Substitutions in a minibinder against an Actinomycetes VOC domain-containing protein

Target sequence: MTQPFEAGVVVRDLEVMERFYGEVLGCVPVHRSRIPQAIAGPAGLGGQLLVVWLEVPSGGRIKLIHPRVSAASVPSAVPLAERCGLAYLTFYVDDIAPLVAVLPAAGGRPLSSPVVVSVRGRRISFWADPEGNGVELVDRRGGGLEAG

Starting binder: NDLSFDSKVFESLEKFAPIWLKMAEKAKGDRKKFYRLLIKEAKKNGFSSKTIKEHIGEIDWFLYGEPLYN

The site ran along the target's strands around Arg34 and Leu50 and over a short helix carrying Ile39. The binder met it with its N-terminal loop, its first and third helices and the loop after them. All structures and effects on binding here are modeled estimates, untested by experiment. Each variant was built on the incumbent, the best design up to that point.

Put simply, L3D/D6E was predicted to leave the binder sticking about as tightly as before. In the N-terminal loop, Leu3 had rested against the target's Arg32, Ser33, Arg34 and Leu50, whereas Asp3 formed a salt bridge with Arg32. Glu6 dropped the bridge Asp6 had made to the target's Arg68. Gains and losses may have canceled, and the starting design stayed.

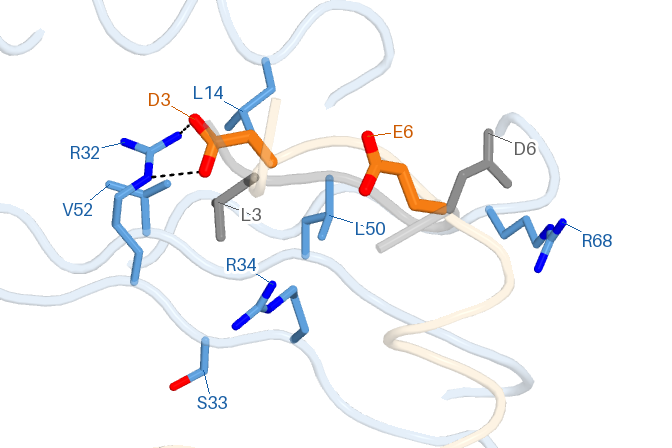
L3D/D6E near the target's Arg32, Leu50 and Arg68, with old side chains gray, new ones orange and target residues blue. Here and below, any dashes link polar atoms that lie close in one sampled model; the text follows the consensus of the predictions, so the two can differ.

Were the binder to take on F5L/E14R, the predicted result would be a large loss of binding. The variant had no reliable bound structure. Phe5 had lain against the target's Gln48 to Leu50 and His66 to Arg68, while Glu14, in the first helix, had hydrogen-bonded to its Gln48. Either a smaller side chain or a reversed charge could have been responsible.

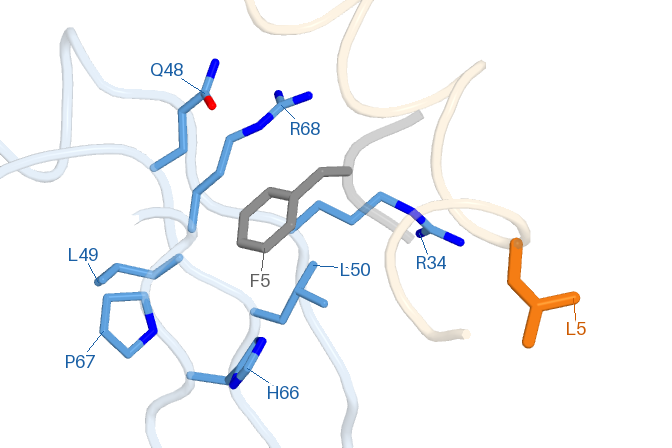
F5L overlaid on the earlier pose, near the target's Leu49, His66 and Arg68.

The computed verdict on L3K/E14L was sharply reduced binding. This variant also could not be placed dependably on the target. Lys3 would bring positive charge near the target's Arg32 and Arg34, and Leu14 could not make glutamate's side-chain hydrogen bond, so both were suspects.

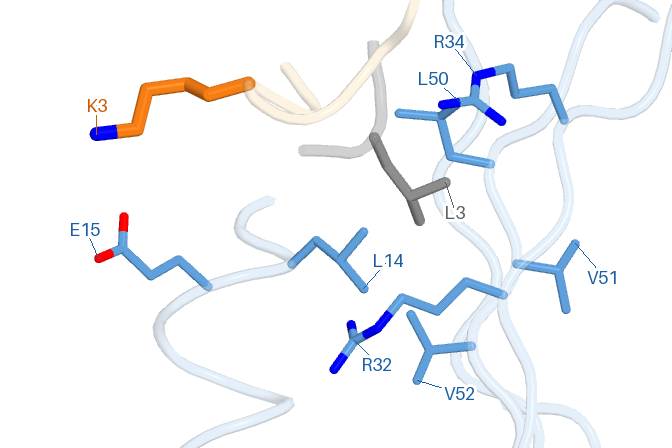
L3K overlaid on the earlier pose, near the target's Arg32, Arg34 and Leu50.

Against the incumbent, V9I/E58D won on predicted binding by a wide margin. Ile9 touched the target's Arg34, as valine had. In the third helix, Asp58 kept glutamate's salt bridge to Arg34 and added packing and backbone-mediated hydrogen bonds with the target's Ser33 and Arg34. The shorter acid probably let the helix sit closer to the strand, though it was not tried alone. Both substitutions were carried forward.

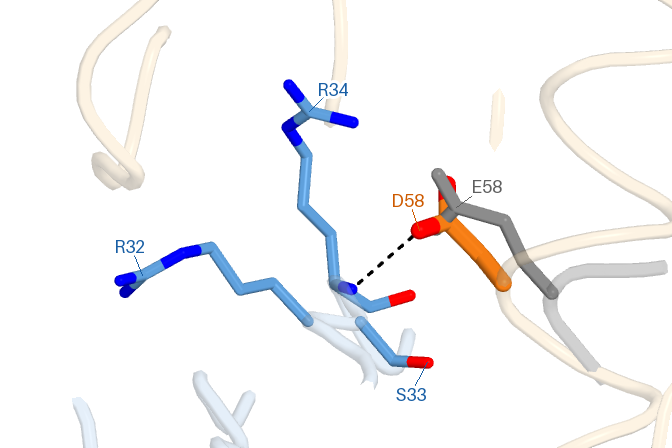
E58D beside the target's Arg32, Ser33 and Arg34.

What K28G/E54S did to modeled binding was leave it about as it was. Binder loop position 28 had no lasting target contact before or after, and Ser54, in the third helix, only grazed the target's Arg34, where glutamate had held nothing steadily. Neither was kept.

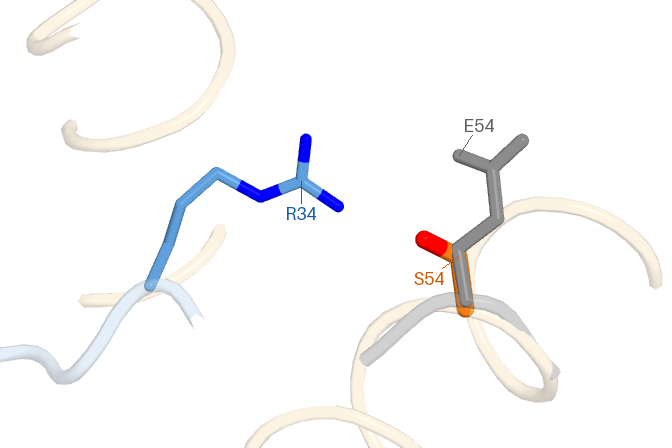
E54S near the target's Arg34.

If A24L/E54S/H55F/G57S were made, binding would be expected to improve. Ser54 now hydrogen-bonded to the target's Arg34, which Phe55 brushed. Ser57 lay lightly against the target's His31 and Ser33, without the backbone hydrogen bond glycine had made to His31, and Leu24 stayed off the interface. Since E54S had just featured in a tie, any benefit from it may have depended on its companions. This variant became the incumbent.

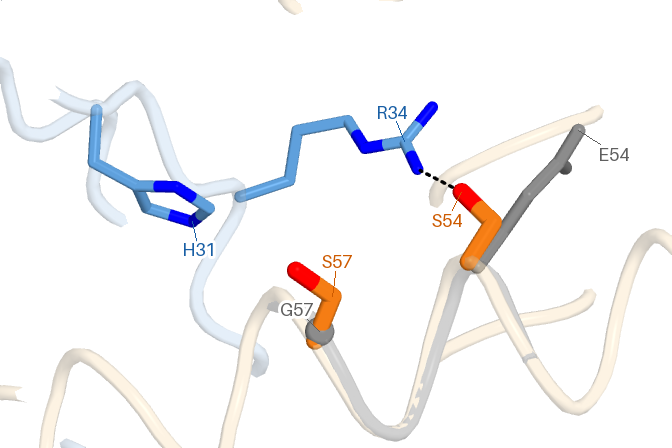
G57S/E54S with the target's His31 and Arg34.

In short, E14L/S54D was predicted to make the binder hold on far less tightly. Glu14 had been hydrogen-bonding to the target's Gln48 and to the backbone of its Gln37 and Ala38, but leucine merely touched Pro36. The first turn of a helix has exposed NH groups, which likely explains why a carboxylate suited this spot. Asp54 also lost serine's bond to the target's Arg34, despite its complementary charge.

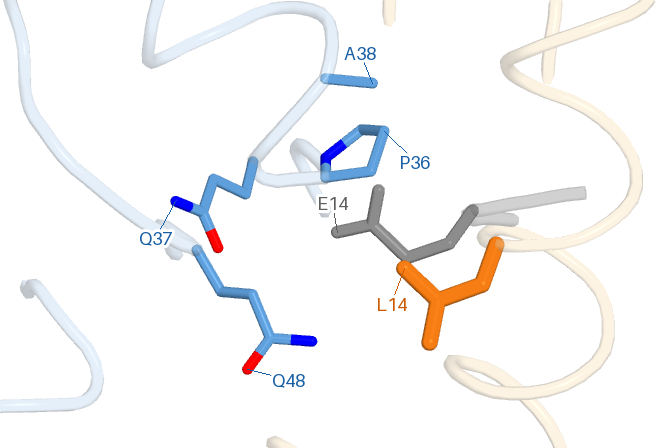
E14L near the target's Pro36, Gln37, Ala38 and Gln48.

With F10I/S54E/D58E/Y64Q, the expected result was a severe loss of binding. No trustworthy complex emerged. Phe10, Ser54 and Asp58 had all engaged the target's Arg34, and the backbone of Tyr64 had bonded to its Gln3. Changing three partners of one arginine together may have undone the fit.

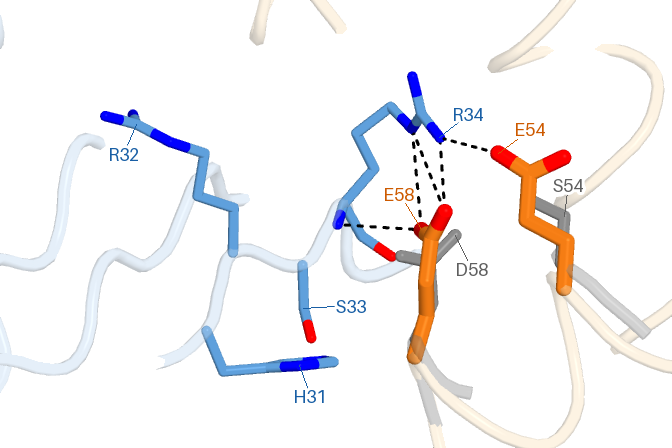
D58E/S54E by the target's Ser33 and Arg34.

The verdict on S7D/W20Y was improved binding in the prediction. Both sat in the first helix. Asp7 formed a salt bridge with the target's Arg68, where serine had made no lasting contact, while Tyr20 gave up tryptophan's packing on the target's Ile39. The binder's Ser57 also gained a hydrogen bond to the target's His31. The new polar contacts plausibly outweighed the lost packing, and this became the incumbent.

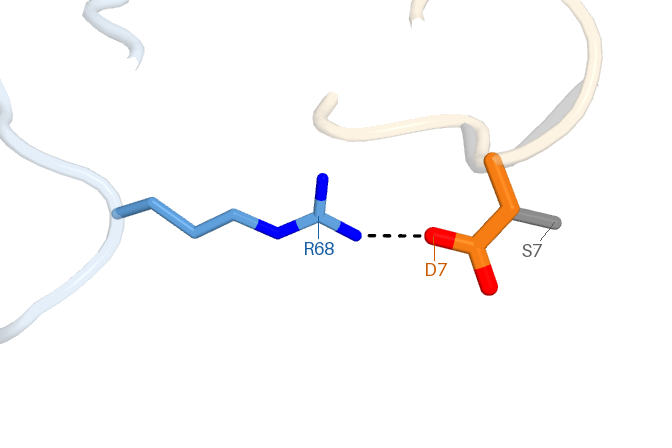
S7D and the target's Arg68.

Against that design, F10Q/G65S lost heavily on predicted binding. Gln10 hydrogen-bonded to the target's Gln48 but left its Leu50, which the ring had covered. Ser65, in the last loop, kept the backbone bond to the target's Arg61 and added a bond to its Glu6. Meanwhile, the binder's Ser54 and Asp58 lost their hydrogen bond and salt bridge to the target's Arg34, suggesting that the ring had helped position that arginine.

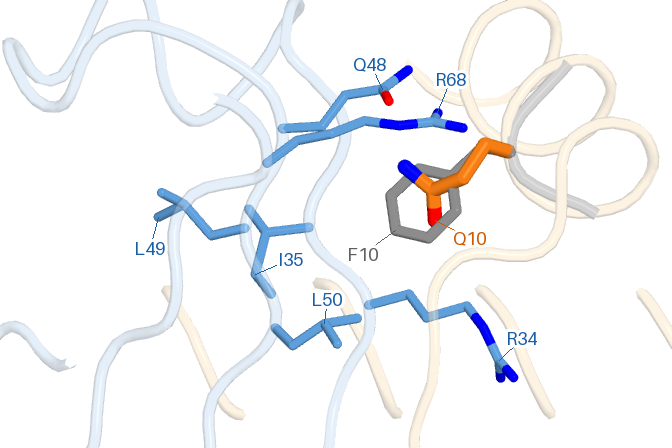
F10Q among the target's Arg34, Gln48 and Leu50.

What L3F/D58I did to computed binding was weaken it greatly. Phe3 reached more of the target than leucine, including its Leu14. However, Ile58 hardly met the target's Ser33 and Arg34, forfeiting aspartate's salt bridge and hydrogen bonds, and the binder's Ser54 and Ser57 lost their bonds too. Removing the acid seemed the likelier cause.

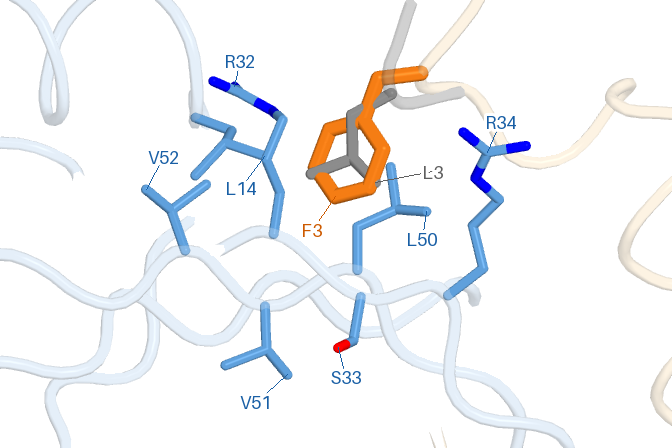
L3F near the target's Leu14, Arg32 and Leu50.

If D7N/L63F were made, binding would probably be unaffected in the model's estimate. Asn7 replaced the salt bridge to the target's Arg68 with a hydrogen bond, and Phe63, in the third helix, packed against the target's Ile39, which leucine had only skimmed. A neutral partner for Arg68 may have sufficed, or the extra packing compensated. The incumbent stayed.

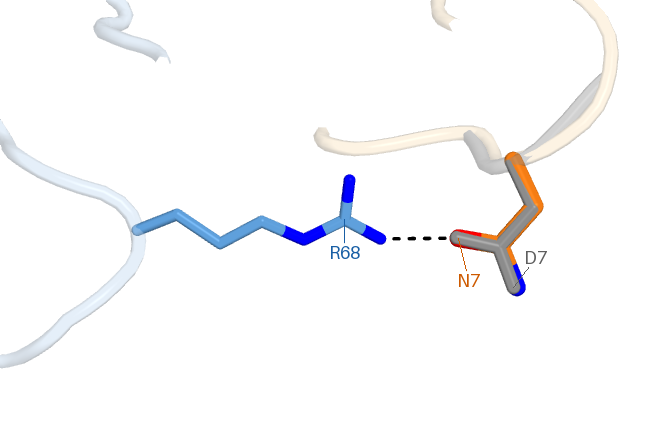
D7N and the target's Arg68.

Put simply, E14R/F62L was predicted to loosen the binder's grip. Arg14 kept none of glutamate's contacts, as one might expect of a cation facing backbone NH groups. In the third helix, Leu62 still met the target's Ile35 and Leu45 but fell short of Ile39, the other member of the hydrophobic patch under Phe62.

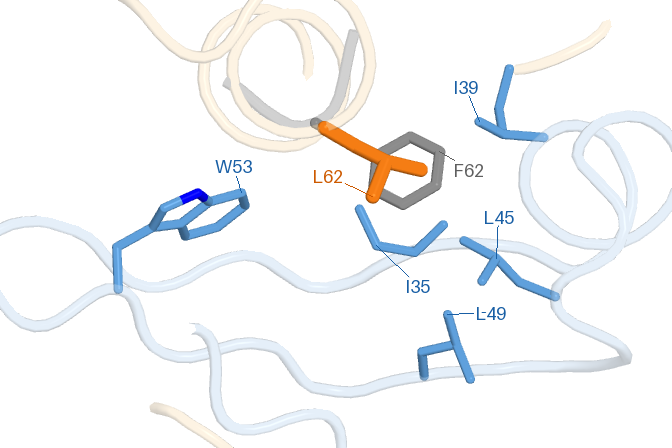
F62L against the target's Ile35, Ile39 and Leu45.

Were the binder to adopt I9L/F62A, the modeled result would be a loss of binding. Leu9 had only a glancing contact with the target's Arg34, and Ala62 retained just Ile35 of the target's patch. Together with the previous variant, this suggested that the patch needed a large side chain, although Phe62 never changed alone.

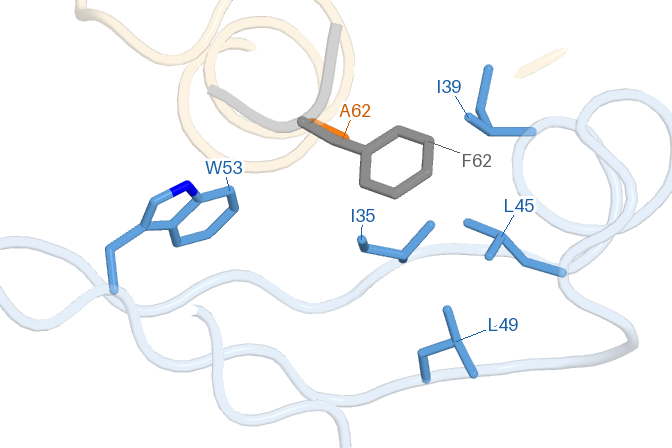
F62A against the target's Ile35, Ile39 and Leu45.

The predicted verdict on P18A/E25K/F55H/D60E was reduced binding. Of these helix positions, only Phe55 had even brushed the target, at Arg34, and none of the replacements made steady contact. Yet the binder's Ser54 and Asp58 lost their hydrogen bond and salt bridge to that arginine. The effect looked indirect, and the contacts did not reveal which substitution caused it.

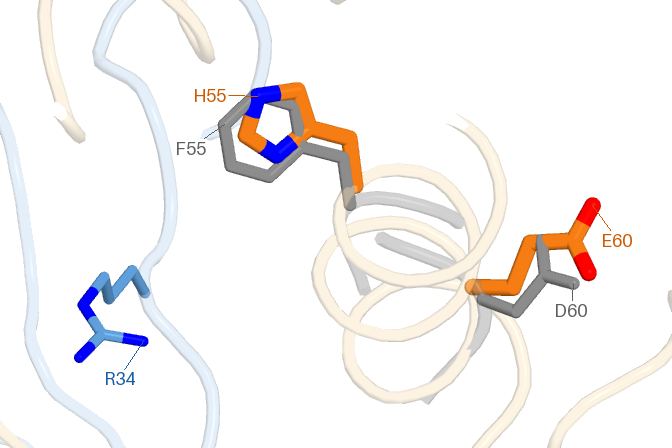
F55H/D60E with the target's Arg34.

Against the incumbent, L13F/E14H/A17R/L21F fell far behind on predicted binding. Along the first helix, Phe13 traded the target's Arg34 for Ile39, Arg17 moved from its Pro36 to Ala38 and Ile39, and Phe21 lost Ile39. His14 scarcely reached the target's Ala38 and made none of glutamate's hydrogen bonds. The added bulk may have disturbed how this face lay on the target.

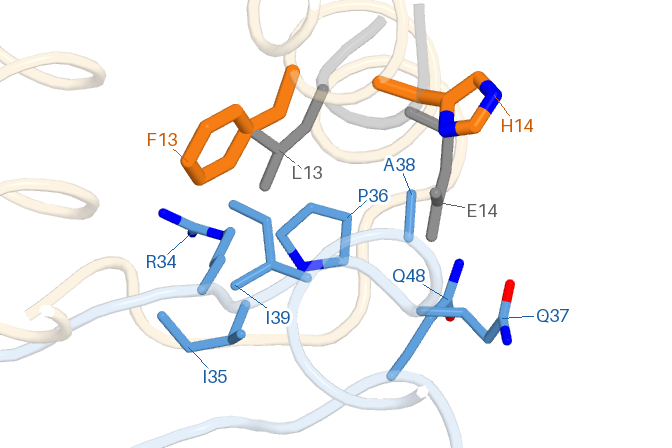
L13F/E14H near the target's Pro36, Ala38, Ile39 and Gln48.

What F10E/E66Y did to expected binding was weaken it. Glu10 formed a salt bridge with the target's Arg34 but abandoned its Gln48 and Leu50, and the binder's Ser54 and Asp58 again lost their hydrogen bond and salt bridge to the arginine. Tyr66 lay against the target's Met1 and Gln3 without glutamate's hydrogen bond. As with Gln10, a new polar contact apparently did not make up for the ring.

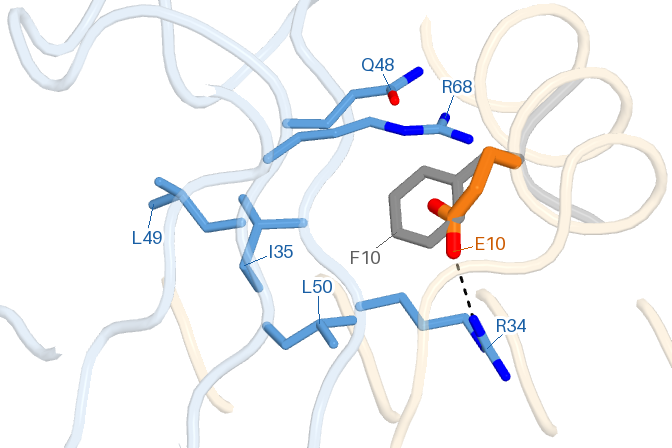
F10E among the target's Arg34, Gln48 and Leu50.

If L63M/E66K were made, predicted binding would remain about the same. Met63 skimmed the target's Ile39 just as leucine had. Lys66 still touched the target's Gln3 but lost the hydrogen bond, while the binder's Gly65 gained one to Gln3 through its backbone. This edge seemed tolerant even of charge reversal, and the incumbent remained.

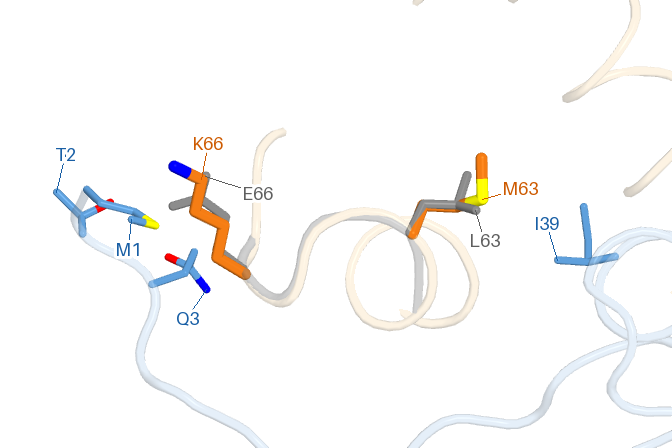
E66K/L63M near the target's Gln3 and Ile39.

Put simply, F5E/E14K/L63F/Y64A was predicted to make the binder stick much less tightly. Glu5 lost all of phenylalanine's contacts, and nearby Leu3 came away from the target's Arg32 and Leu50. Lys14 only grazed the target's Gln48. Phe63 packed against the target's Ile39, as it had in an earlier tie, and Ala64 stayed as marginal as tyrosine, so positions 5 and 14 were the likelier causes.

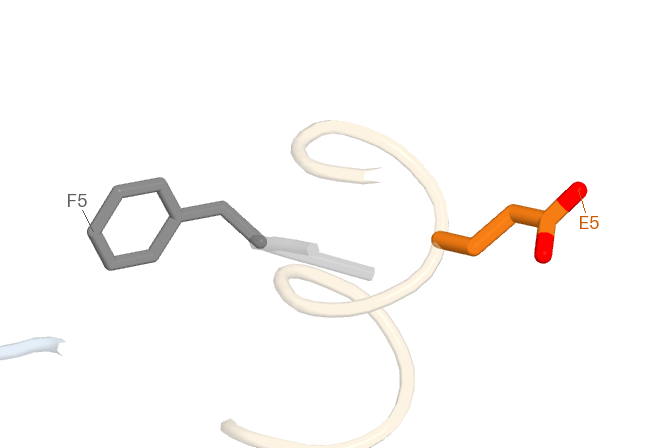
F5E with the old binder overlaid on the new pose, where no target residue is near enough to draw.

The best design overall combined V9I/E58D, A24L/E54S/H55F/G57S and S7D/W20Y. It was predicted to bind far better than the start, with a confidently modeled interface.

Final binder: NDLSFDDKIFESLEKFAPIYLKMLEKAKGDRKKFYRLLIKEAKKNGFSSKTIKSFISDIDWFLYGEPLYN

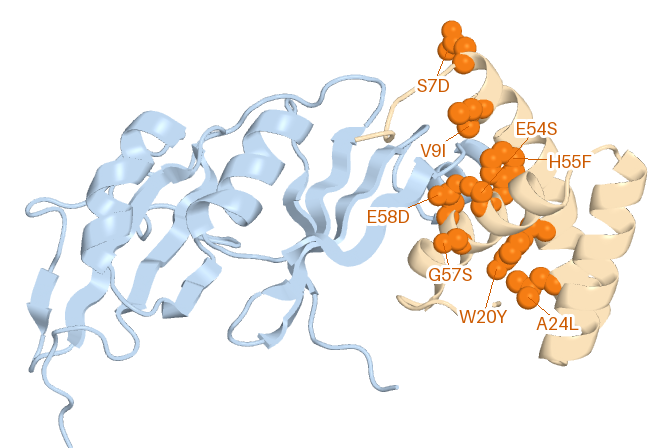
The final complex, with the target pale blue, the binder pale orange and side chains that differ from the start as orange spheres.

The predictions favored surrounding the target's Arg34 with a short acid at binder position 58, a small hydrogen-bonding Ser54, and nonpolar packing from Ile9, Phe10 and Leu13. They also favored Glu14 facing the start of the target's short helix, and phenylalanines at binder positions 5, 10 and 62 to cover the surfaces around the target's Leu49, Leu50 and Ile35. A polar residue at binder position 7 suited the target's Arg68, while positions 63 and 66 looked permissive. The binder's Trp61 lay against the target's His31 and Trp53 but was never varied.

Substitutions always came in groups, so these preferences are inferences. With that caveat, the predictions argued against shrinking the three phenylalanines or making them polar, putting a hydrophobic or basic residue in place of Glu14, and giving up Asp58, even when the variant picked up new contacts elsewhere.